Client: The target is an IS110 family transposase from Pseudomonadota, possibly just one domain of it.

Target sequence: MKLYGGIDLHSNNSVIAIIDEQGETLSCKRLNNDMSVILSFLAPYKDKLAGLVVGSTFNWYWLVDALMDDKLCCFV

Starting antibody Fv: VH: EVKLEESGGGLVQPGGSMKLSCVASRFEALEVKQNWVRQSPEKGLEWVAQILDDFNNEATHYAESVKGRFTISRDDSKSSVYLQMNNLRAEDTGIYYCTGQIYENWGQGTLVTVSA VL: DIVMTQAAPSVPVTPGESVSISCRSSKSLVDSKGRNQLYWFLQRPGQSPQLLIYRATNRASGVPDRFSGSGSGTAFTLRISRVEAEDVGVYYCMQTLEYPYTFGAGTKLELK

Predicted structure:
């Protein structure tokens, strides 16, 4: 099963959705803007994630850097 | 990896009540749709109930045989799903499993026996 | 309710043989996006169900390629090439097109 992720990054928190290749949402969570929390949430999906899209009007570099360091394919 | 564990089963008399729990092993591990599925020798596998996440107003769906007697609920902060079972009948006897939307993770099941 | 029918309650098999297990639905399982909402599970003795095939044709993670699913609409087949002893158990199909979700009665794969 191939999965995709969407991260809506706000100043205080992020809404993260995991979506399958047919567009069905498998999980959607509002999480603190904490790198360890976000990575912990993503960990069970890591082997199936084909990509992550990060949408933000704020500085997203800290999150994208962390995702890339954890070898998650990320698009902005 | 996500592991699920059901608990709360046991022996109960007809007309009795029981609450089942299902706990996922990881933070925020519940999926949009979470299900209870039961199994008996007579009927095999039978879908029982489903609850959706708060983005879907925690909508619930039930098999006709349990409507009005069973209530599914969830607590995402505890990665837990619950099944409150009231007015239990002999035909409710079986092993109860919880599973998510993709059906890849199943617990070991918890046995419910409804017997006089 | 959608009725799921597995016509064979059991299938005897010798290891190394290939077998097919049939499942039929009372209504087309094709959703609005053209996908068949049909799942296959194996339950080995004393174990929880294991997903084999999702959406009619896709193997779940870790499932050997000797398992394959085919069919569309109302008729579906699970094929097991070169059956091994560990494949013994009960095979179920399940539809998720409409509530209530429904399972077939199961097909038990037994060693001769």
């Amino acid at each position: 099963m191939k999965l995709y992720g969407g991260i809506d990054l706000h100043s205080n928190n992020s809404v993260i959705a995991i979506i399958d290749e047919q567009g069905e949402t498998l999980s959607c969570k509002r999480l603190n803007n904490d790198m360890s929390v976000i990575l912990s949430f993503l960990a069970p999906y890591k082997d199936k994630l084909a990509g992550l899209v990060v949408g933000s009007t704020f500085n997203w570099y800290w999150l994208v850097d962390a995702l890339m360091d954890d070898k998650l394919c990320c698009f902005v | 990896e996500v592991k699920l564990e059901e608990s709360g089963g046991g022996l109960v008399q007809p007309g009795g009540s029981m609450k089942l729990s299902c706990v996922a092993s990881r933070f925020e591990a519940l999926e949009v749709k979470q299900n209870w599925v039961r199994q008996s020798p007579e009927k095999g596998l039978e879908w029982v109930a489903q609850i959706l996440d708060d983005f879907n107003n925690e909508a619930t769906h039930y098999a006709e045989s349990v409507k009005g007697r069973f209530t599914i609920s969830r607590d995402d902060s505890k990665s837990s799903v619950y099944l409150q079972m009231n007015n239990l009948r002999a035909e409710d006897t079986g092993i109860y499993y919880c599973t998510g939307q993709i059906y890849e993770n199943w617990g070991q099941g918890t046995l419910v026996t409804v017997s006089a | 309710d959608i009725v799921m029918t597995q016509a064979a309650p059991s299938v005897p098999v010798t290891p190394g043989e290939s077998v097919s297990i049939s499942c039929r639905s009372s209504k087309s399982l094709v959703d609005s996006k053209g996908r068949n909402q049909l799942y296959w599970f194996l339950q080995r003795p004393g174990q929880s169900p294991q997903l084999l095939i999702y959406r009619a044709t896709n193997r779940a993670s870790g499932v050997p390629d000797r398992f394959s699913g085919s069919g569309s609409g109302t008729a579906f087949t699970l094929r097991i090439s070169r059956v091994e002893a560990e494949d013994v158990g009960v095979y179920y199909c399940m539809q998720t097109l409409e509530y209530p979700y429904t399972f077939g009665a199961g097909t038990k794969l037994e060693l001769k």

Consultant: All structures and binding effects here are computed predictions, not experimental findings.

Client: Numbering each chain sequentially, the first trial makes VH F27M, VH E28P and VL R35K. VH Phe27 packs against target Leu31 and Val37, VH Glu28 against target Leu31 and Phe41 while pairing with Lys29, and VL Arg35 against target Gln22. Does this help, hurt or make no difference?

Consultant: It is predicted to hurt, and no reliable pose emerges. Losing an aromatic ring or constraining CDR-H1 with proline could be responsible, but the substitutions can't be separated.

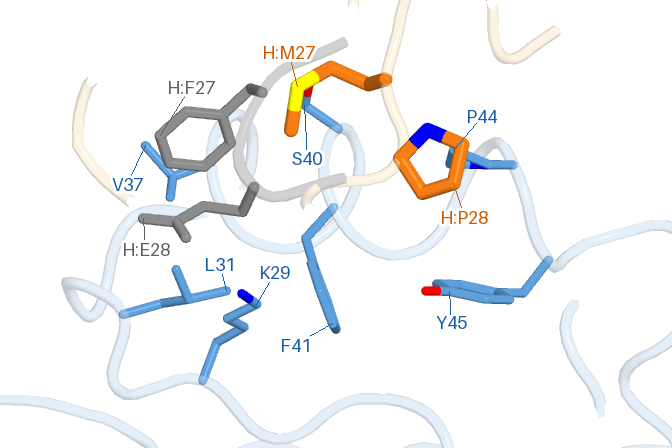
VH E28P and F27M are overlaid on the parent pose near target Lys29, Leu31 and Phe41, with old side chains gray, new ones orange and target residues blue. Throughout, dashed lines are the polar contacts of just the one model drawn; the text follows the consensus of the predictions, so the two can differ.

Client: Take VH F55I, VL K33R and VL Y54W. The old residues respectively contact target Cys28, graze Gln22 and rest on Met1. Would binding be unaffected?

Consultant: No, predicted binding drops sharply. The placement is uncertain, so contacts offer no explanation.

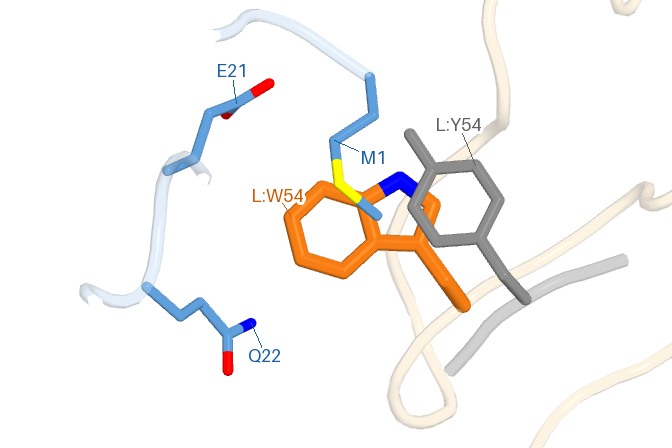
VL Y54W is shown with target Met1, Glu21 and Gln22.

Client: VL R35H alone replaces the arginine lying against target Gln22. True or false: affinity rises.

Consultant: False; predicted affinity falls, with no dependable pose. Histidine is shorter and mostly uncharged, so arginine's reach or charge may matter in this parent sequence.

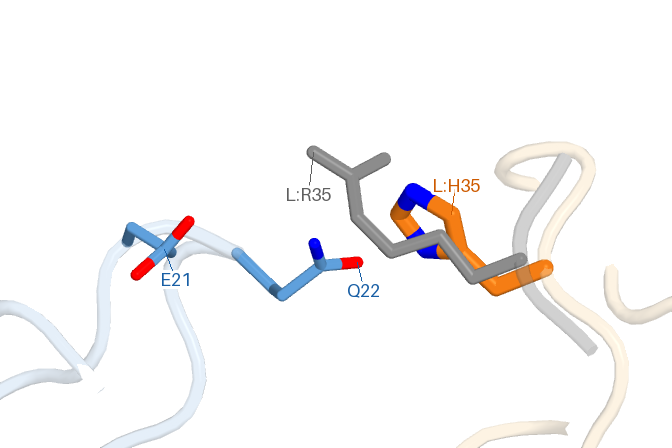
VL R35H is shown with target Glu21 and Gln22.

Client: Consider VH E31L, VH D53Y and VL Y54I. The acids only brush target Leu26 and Cys28 respectively, and the tyrosine contacts target Met1. Should I expect binding to change?

Consultant: Yes, much for the worse in the prediction. With no trustworthy pose, the cause stays unclear.

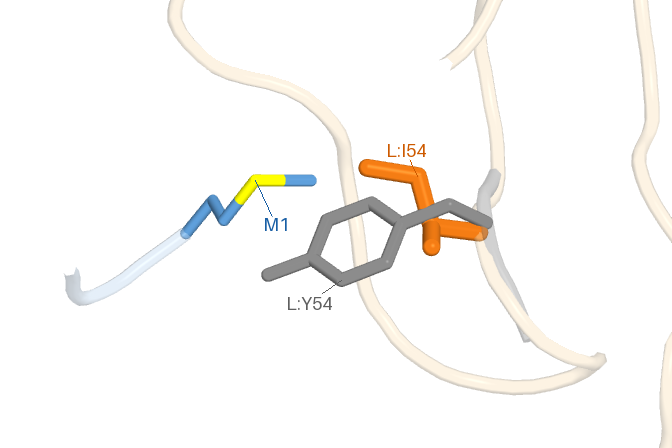
VL Y54I is overlaid on the parent pose beside target Met1.

Client: What is the net effect of VH R26H, VL K33R and VL Y54D? The old residues respectively lie against target Pro44, graze Gln22 and contact Met1.

Consultant: A predicted gain, and this becomes the parent sequence. VH His26 keeps target Pro44, VL Arg33 skims target Gln22 through Glu24, and VL Asp54 hardly reaches target Met1. VH Phe27 adds packing with target Ser40 and Phe41, and VH Phe55 with target Lys29. Better seating of VH may explain it, though no single substitution earns the credit.

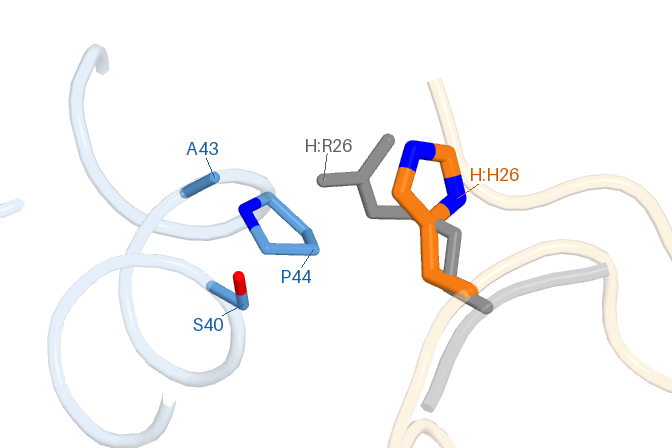
VH R26H is shown with target Ser40, Ala43 and Pro44.

Client: VH Leu30 makes a backbone hydrogen bond to target Lys29. How do you rate VH L30T?

Consultant: It hurts predicted binding badly and leaves the pose unresolved. Threonine has the same backbone atoms, but its polar, beta-branched side chain may disturb the loop shape that presents them.

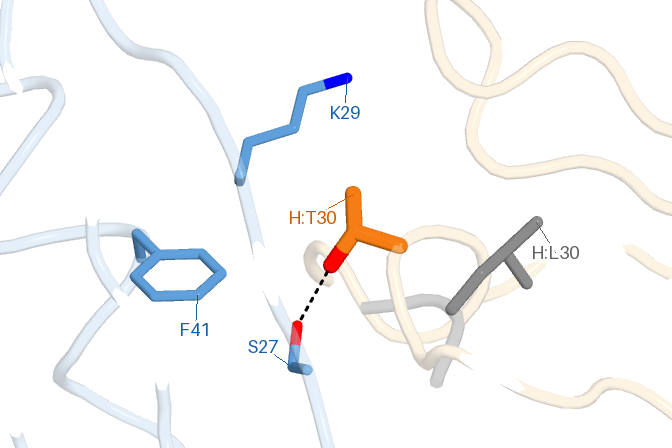
VH L30T is shown with target Ser27, Lys29 and Phe41.

Client: Now VH F55W with VL R35H. The phenylalanine contacts target Val15, Cys28 and Lys29. The arginine lies along target Gln22 and Glu24, bonding to the former's backbone and pairing with the latter. Is binding unaffected?

Consultant: No, predicted binding rises, and both substitutions carry forward. VH Trp55 packs against target Val15 and Cys28 and hydrogen-bonds to the Cys28 backbone, presumably through the ring NH that phenylalanine lacks. VL His35 keeps only target Gln22, but VL Arg33 takes over the salt bridge to target Glu24 and bonds to the Gln22 and Gly23 backbone. That handover may explain why histidine is tolerated now, since the earlier parent had lysine at VL 33.

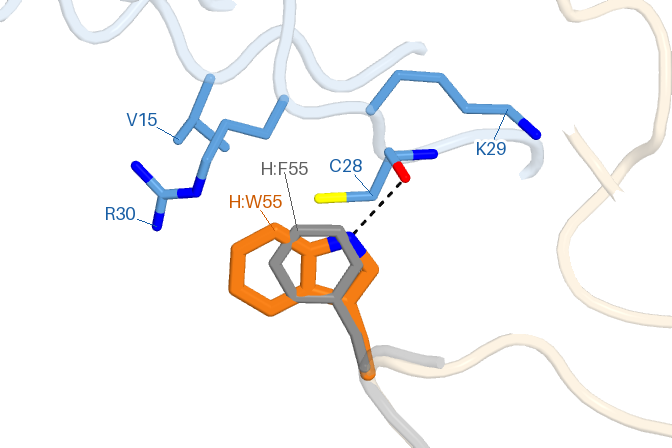
VH F55W is shown with target Val15, Cys28, Lys29 and Arg30.

Client: Take VH E28Q, VH E31R and VL R33Q. VH Glu28 pairs with target Lys29 and contacts Phe41, VH Glu31 grazes target Leu26, and VL Arg33 holds target Gln22 through Glu24. Is it true that affinity improves?

Consultant: No, predicted affinity declines. VH Gln28 keeps its packing without the salt bridge, and VH Arg31 settles against target Leu26. VL Gln33 merely brushes target Gln22, and the links to target Lys48 disappear. The lost polar bonds probably outweigh the added contact.

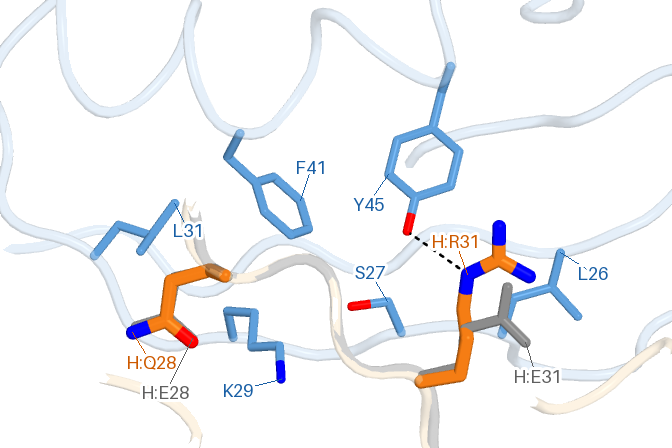
VH E28Q and E31R are shown with target Leu26, Lys29, Leu31 and Phe41.

Client: Would VH D53E, VL H35Y and VL S61R leave binding intact or change it? The old residues respectively graze target Cys28, contact Gln22 and hydrogen-bond to Lys48.

Consultant: They change it, with a large predicted loss. VH Glu53 and VL Arg61 form salt bridges to target Lys29 and Asp47 respectively, and VL Tyr35 stays on target Gln22. However, VH Leu30 loses its backbone bond, VH Val32 leaves target Ser27, and VH Trp55 leaves target Val15. New charge pairs seem poor compensation for a looser grip on the target's strands.

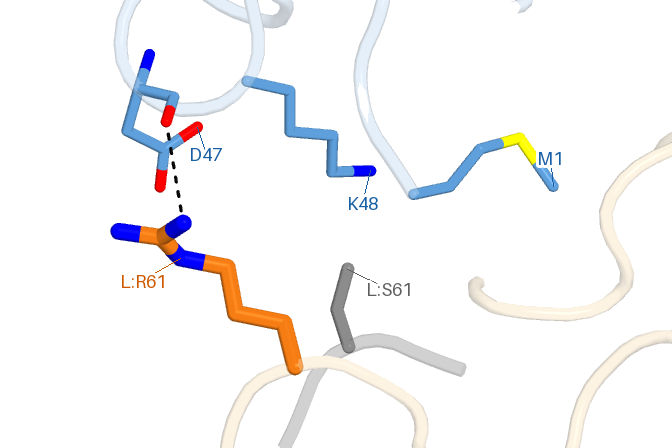
VL S61R is shown with target Met1, Asp47 and Lys48.

Client: VH Glu28 still pairs with target Lys29 and contacts Phe41. What does VH E28M do on balance?

Consultant: It brings a predicted gain and joins the parent sequence. Methionine packs against target Lys29, Leu31 and Phe41, while VH Phe27 picks up target Ser40. A flexible nonpolar chain likely suits this greasy patch better than an acid, especially as VH Asp76 still pairs with target Lys29.

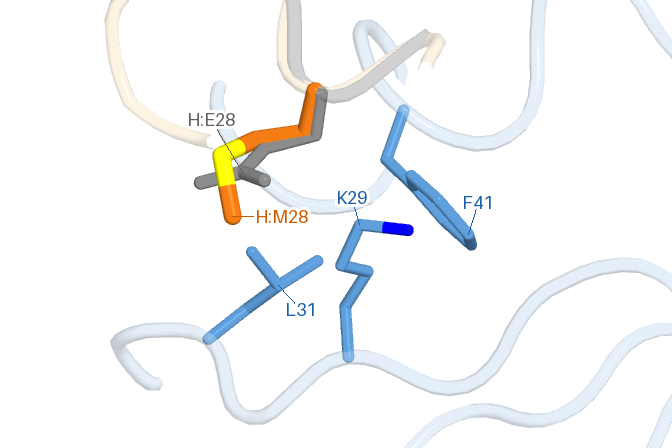
VH E28M is shown with target Lys29, Leu31 and Phe41.

Client: Rate VH V32T, VH W55I and VL R33Y. The valine lies along target Thr25 through Ser27, with a backbone bond to Leu26. The tryptophan covers target Val15, Cys28 and Arg30, and the arginine holds target Gln22 through Glu24.

Consultant: They hurt predicted binding severely, and the pose is uncertain. Isoleucine can't offer tryptophan's side-chain hydrogen bond, nor tyrosine arginine's charge, but the blame can't be apportioned.

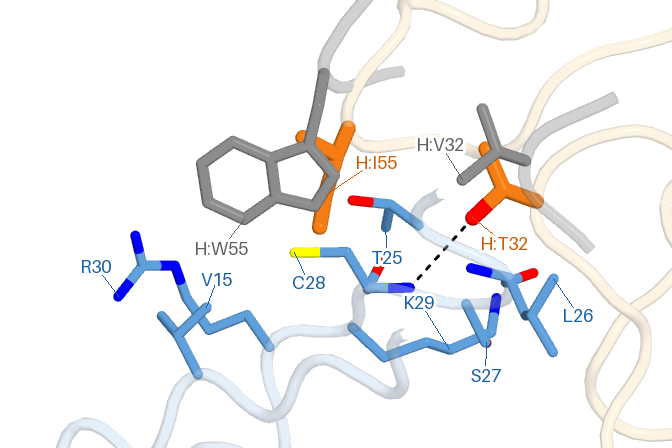
VH V32T and W55I are shown with target Val15 and Thr25 through Arg30.

Client: VH Gln101 hydrogen-bonds to the target Thr25 backbone, and VL His35 contacts target Gln22. Would VH Q101W with VL H35Q leave binding as it is?

Consultant: No, predicted binding falls steeply, without a credible pose. Tryptophan may be too bulky for glutamine's site, though the VL substitution could contribute.

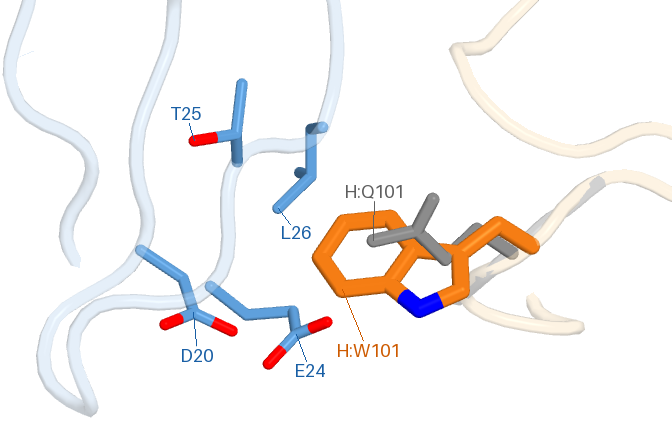
VH Q101W is overlaid on the parent pose near target Asp20, Glu24, Thr25 and Leu26.

Client: VL Asn58 grazes target Gln22, and VL Ser61 hydrogen-bonds to target Lys48. True or false: VL N58H with VL S61F boosts affinity.

Consultant: False; predicted affinity is far lower and the placement unreliable. Phenylalanine might fit poorly among the nearby charges, but its effect isn't isolated.

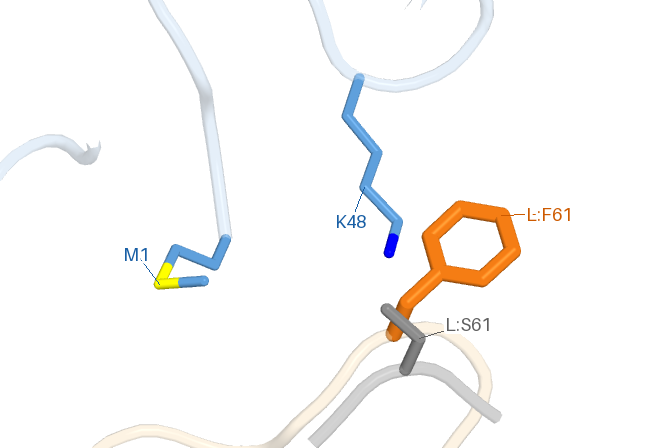
VL S61F is shown with target Met1 and Lys48.

Client: Should I expect a change from VH V32N, VL R33K and VL H35R? The valine lines target Thr25 through Ser27, the arginine holds target Gln22 through Glu24, and the histidine contacts target Gln22.

Consultant: Yes, a predicted change for the worse. VH Asn32 keeps the backbone bond to target Leu26 but loses the packing. VL Lys33 only skims target Glu24, while VL Arg35 recovers that salt bridge and the bond to the target Gln22 backbone. Since VL largely trades roles, the missing valine packing is a plausible cause.

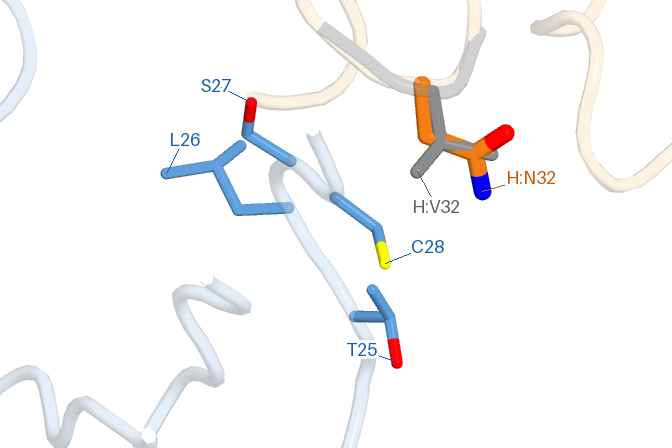
VH V32N is shown with target Thr25 through Cys28.

Client: VH Met28 contacts target Lys29, Leu31 and Phe41, and VH Trp55 covers target Val15, Cys28 and Arg30. What is the net effect of VH M28I with VH W55F?

Consultant: A large predicted loss, with no convincing pose. Both sites stay nonpolar, so shape or tryptophan's hydrogen bond may matter. Phenylalanine served in earlier parents, which casts some suspicion on the branched isoleucine.

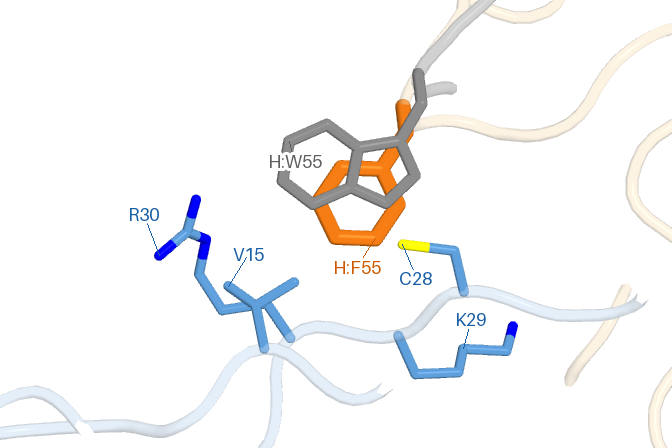
VH W55F is shown with target Val15, Cys28, Lys29 and Arg30.

Client: VL S61K replaces the serine bonded to target Lys48. Helpful, harmful or neutral?

Consultant: Essentially neutral in the prediction, so the parent sequence stays. Lysine forms a salt bridge to target Asp47 instead, apparently an even exchange.

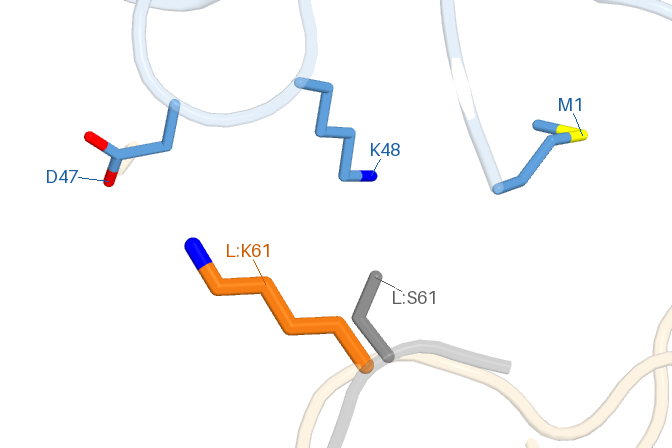
VL S61K is shown with target Met1, Asp47 and Lys48.

Client: Which design is best overall?

Consultant: The one carrying VH R26H, E28M and F55W with VL K33R, R35H and Y54D. It is predicted to bind far better than the start, with moderate confidence in the interface.

Final sequence: VH: EVKLEESGGGLVQPGGSMKLSCVASHFMALEVKQNWVRQSPEKGLEWVAQILDDWNNEATHYAESVKGRFTISRDDSKSSVYLQMNNLRAEDTGIYYCTGQIYENWGQGTLVTVSA VL: DIVMTQAAPSVPVTPGESVSISCRSSKSLVDSRGHNQLYWFLQRPGQSPQLLIDRATNRASGVPDRFSGSGSGTAFTLRISRVEAEDVGVYYCMQTLEYPYTFGAGTKLELK

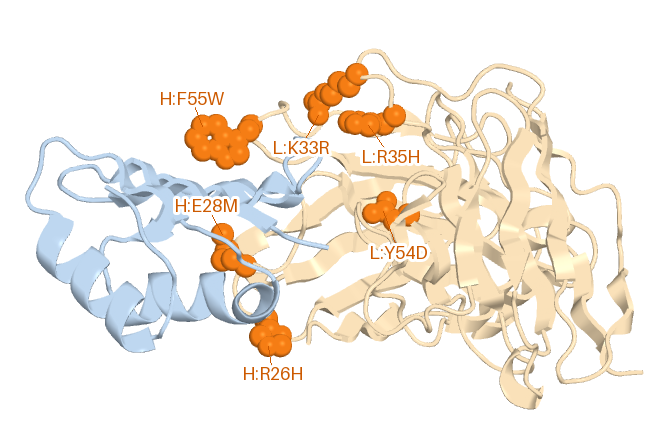
The final complex shows the target in pale blue, the binder in pale orange and side chains that differ from the start as orange spheres.

Client: What does this target want from a binder?

Consultant: The predictions favor nonpolar CDR-H1 side chains, with VH Phe27 and the flexible VH Met28 against target Leu31 and Phe41. They favor VH Leu30 and Val32 making backbone bonds along the target's strand, and VH Trp55 both packing and hydrogen-bonding at target Cys28.

Around that core, the best design has VH Gln101 bonded to target Thr25 and an arginine at VL 33 reaching target Glu24. VH Asp76, VH Glu104 and VL Arg55 pair with target Lys29, Lys48 and Asp20 respectively, though none was varied. VL 61 accepts serine or lysine.

The predictions disfavor threonine at VH 30, and histidine at VL 35 in the starting sequence, which lacks VL Arg33. More tentatively, since they appear only in combinations, avoid polar residues at VH 32, isoleucine at VH 28 or 55, a bulky ring at VH 101, and salt bridges gained at the expense of the strand contacts.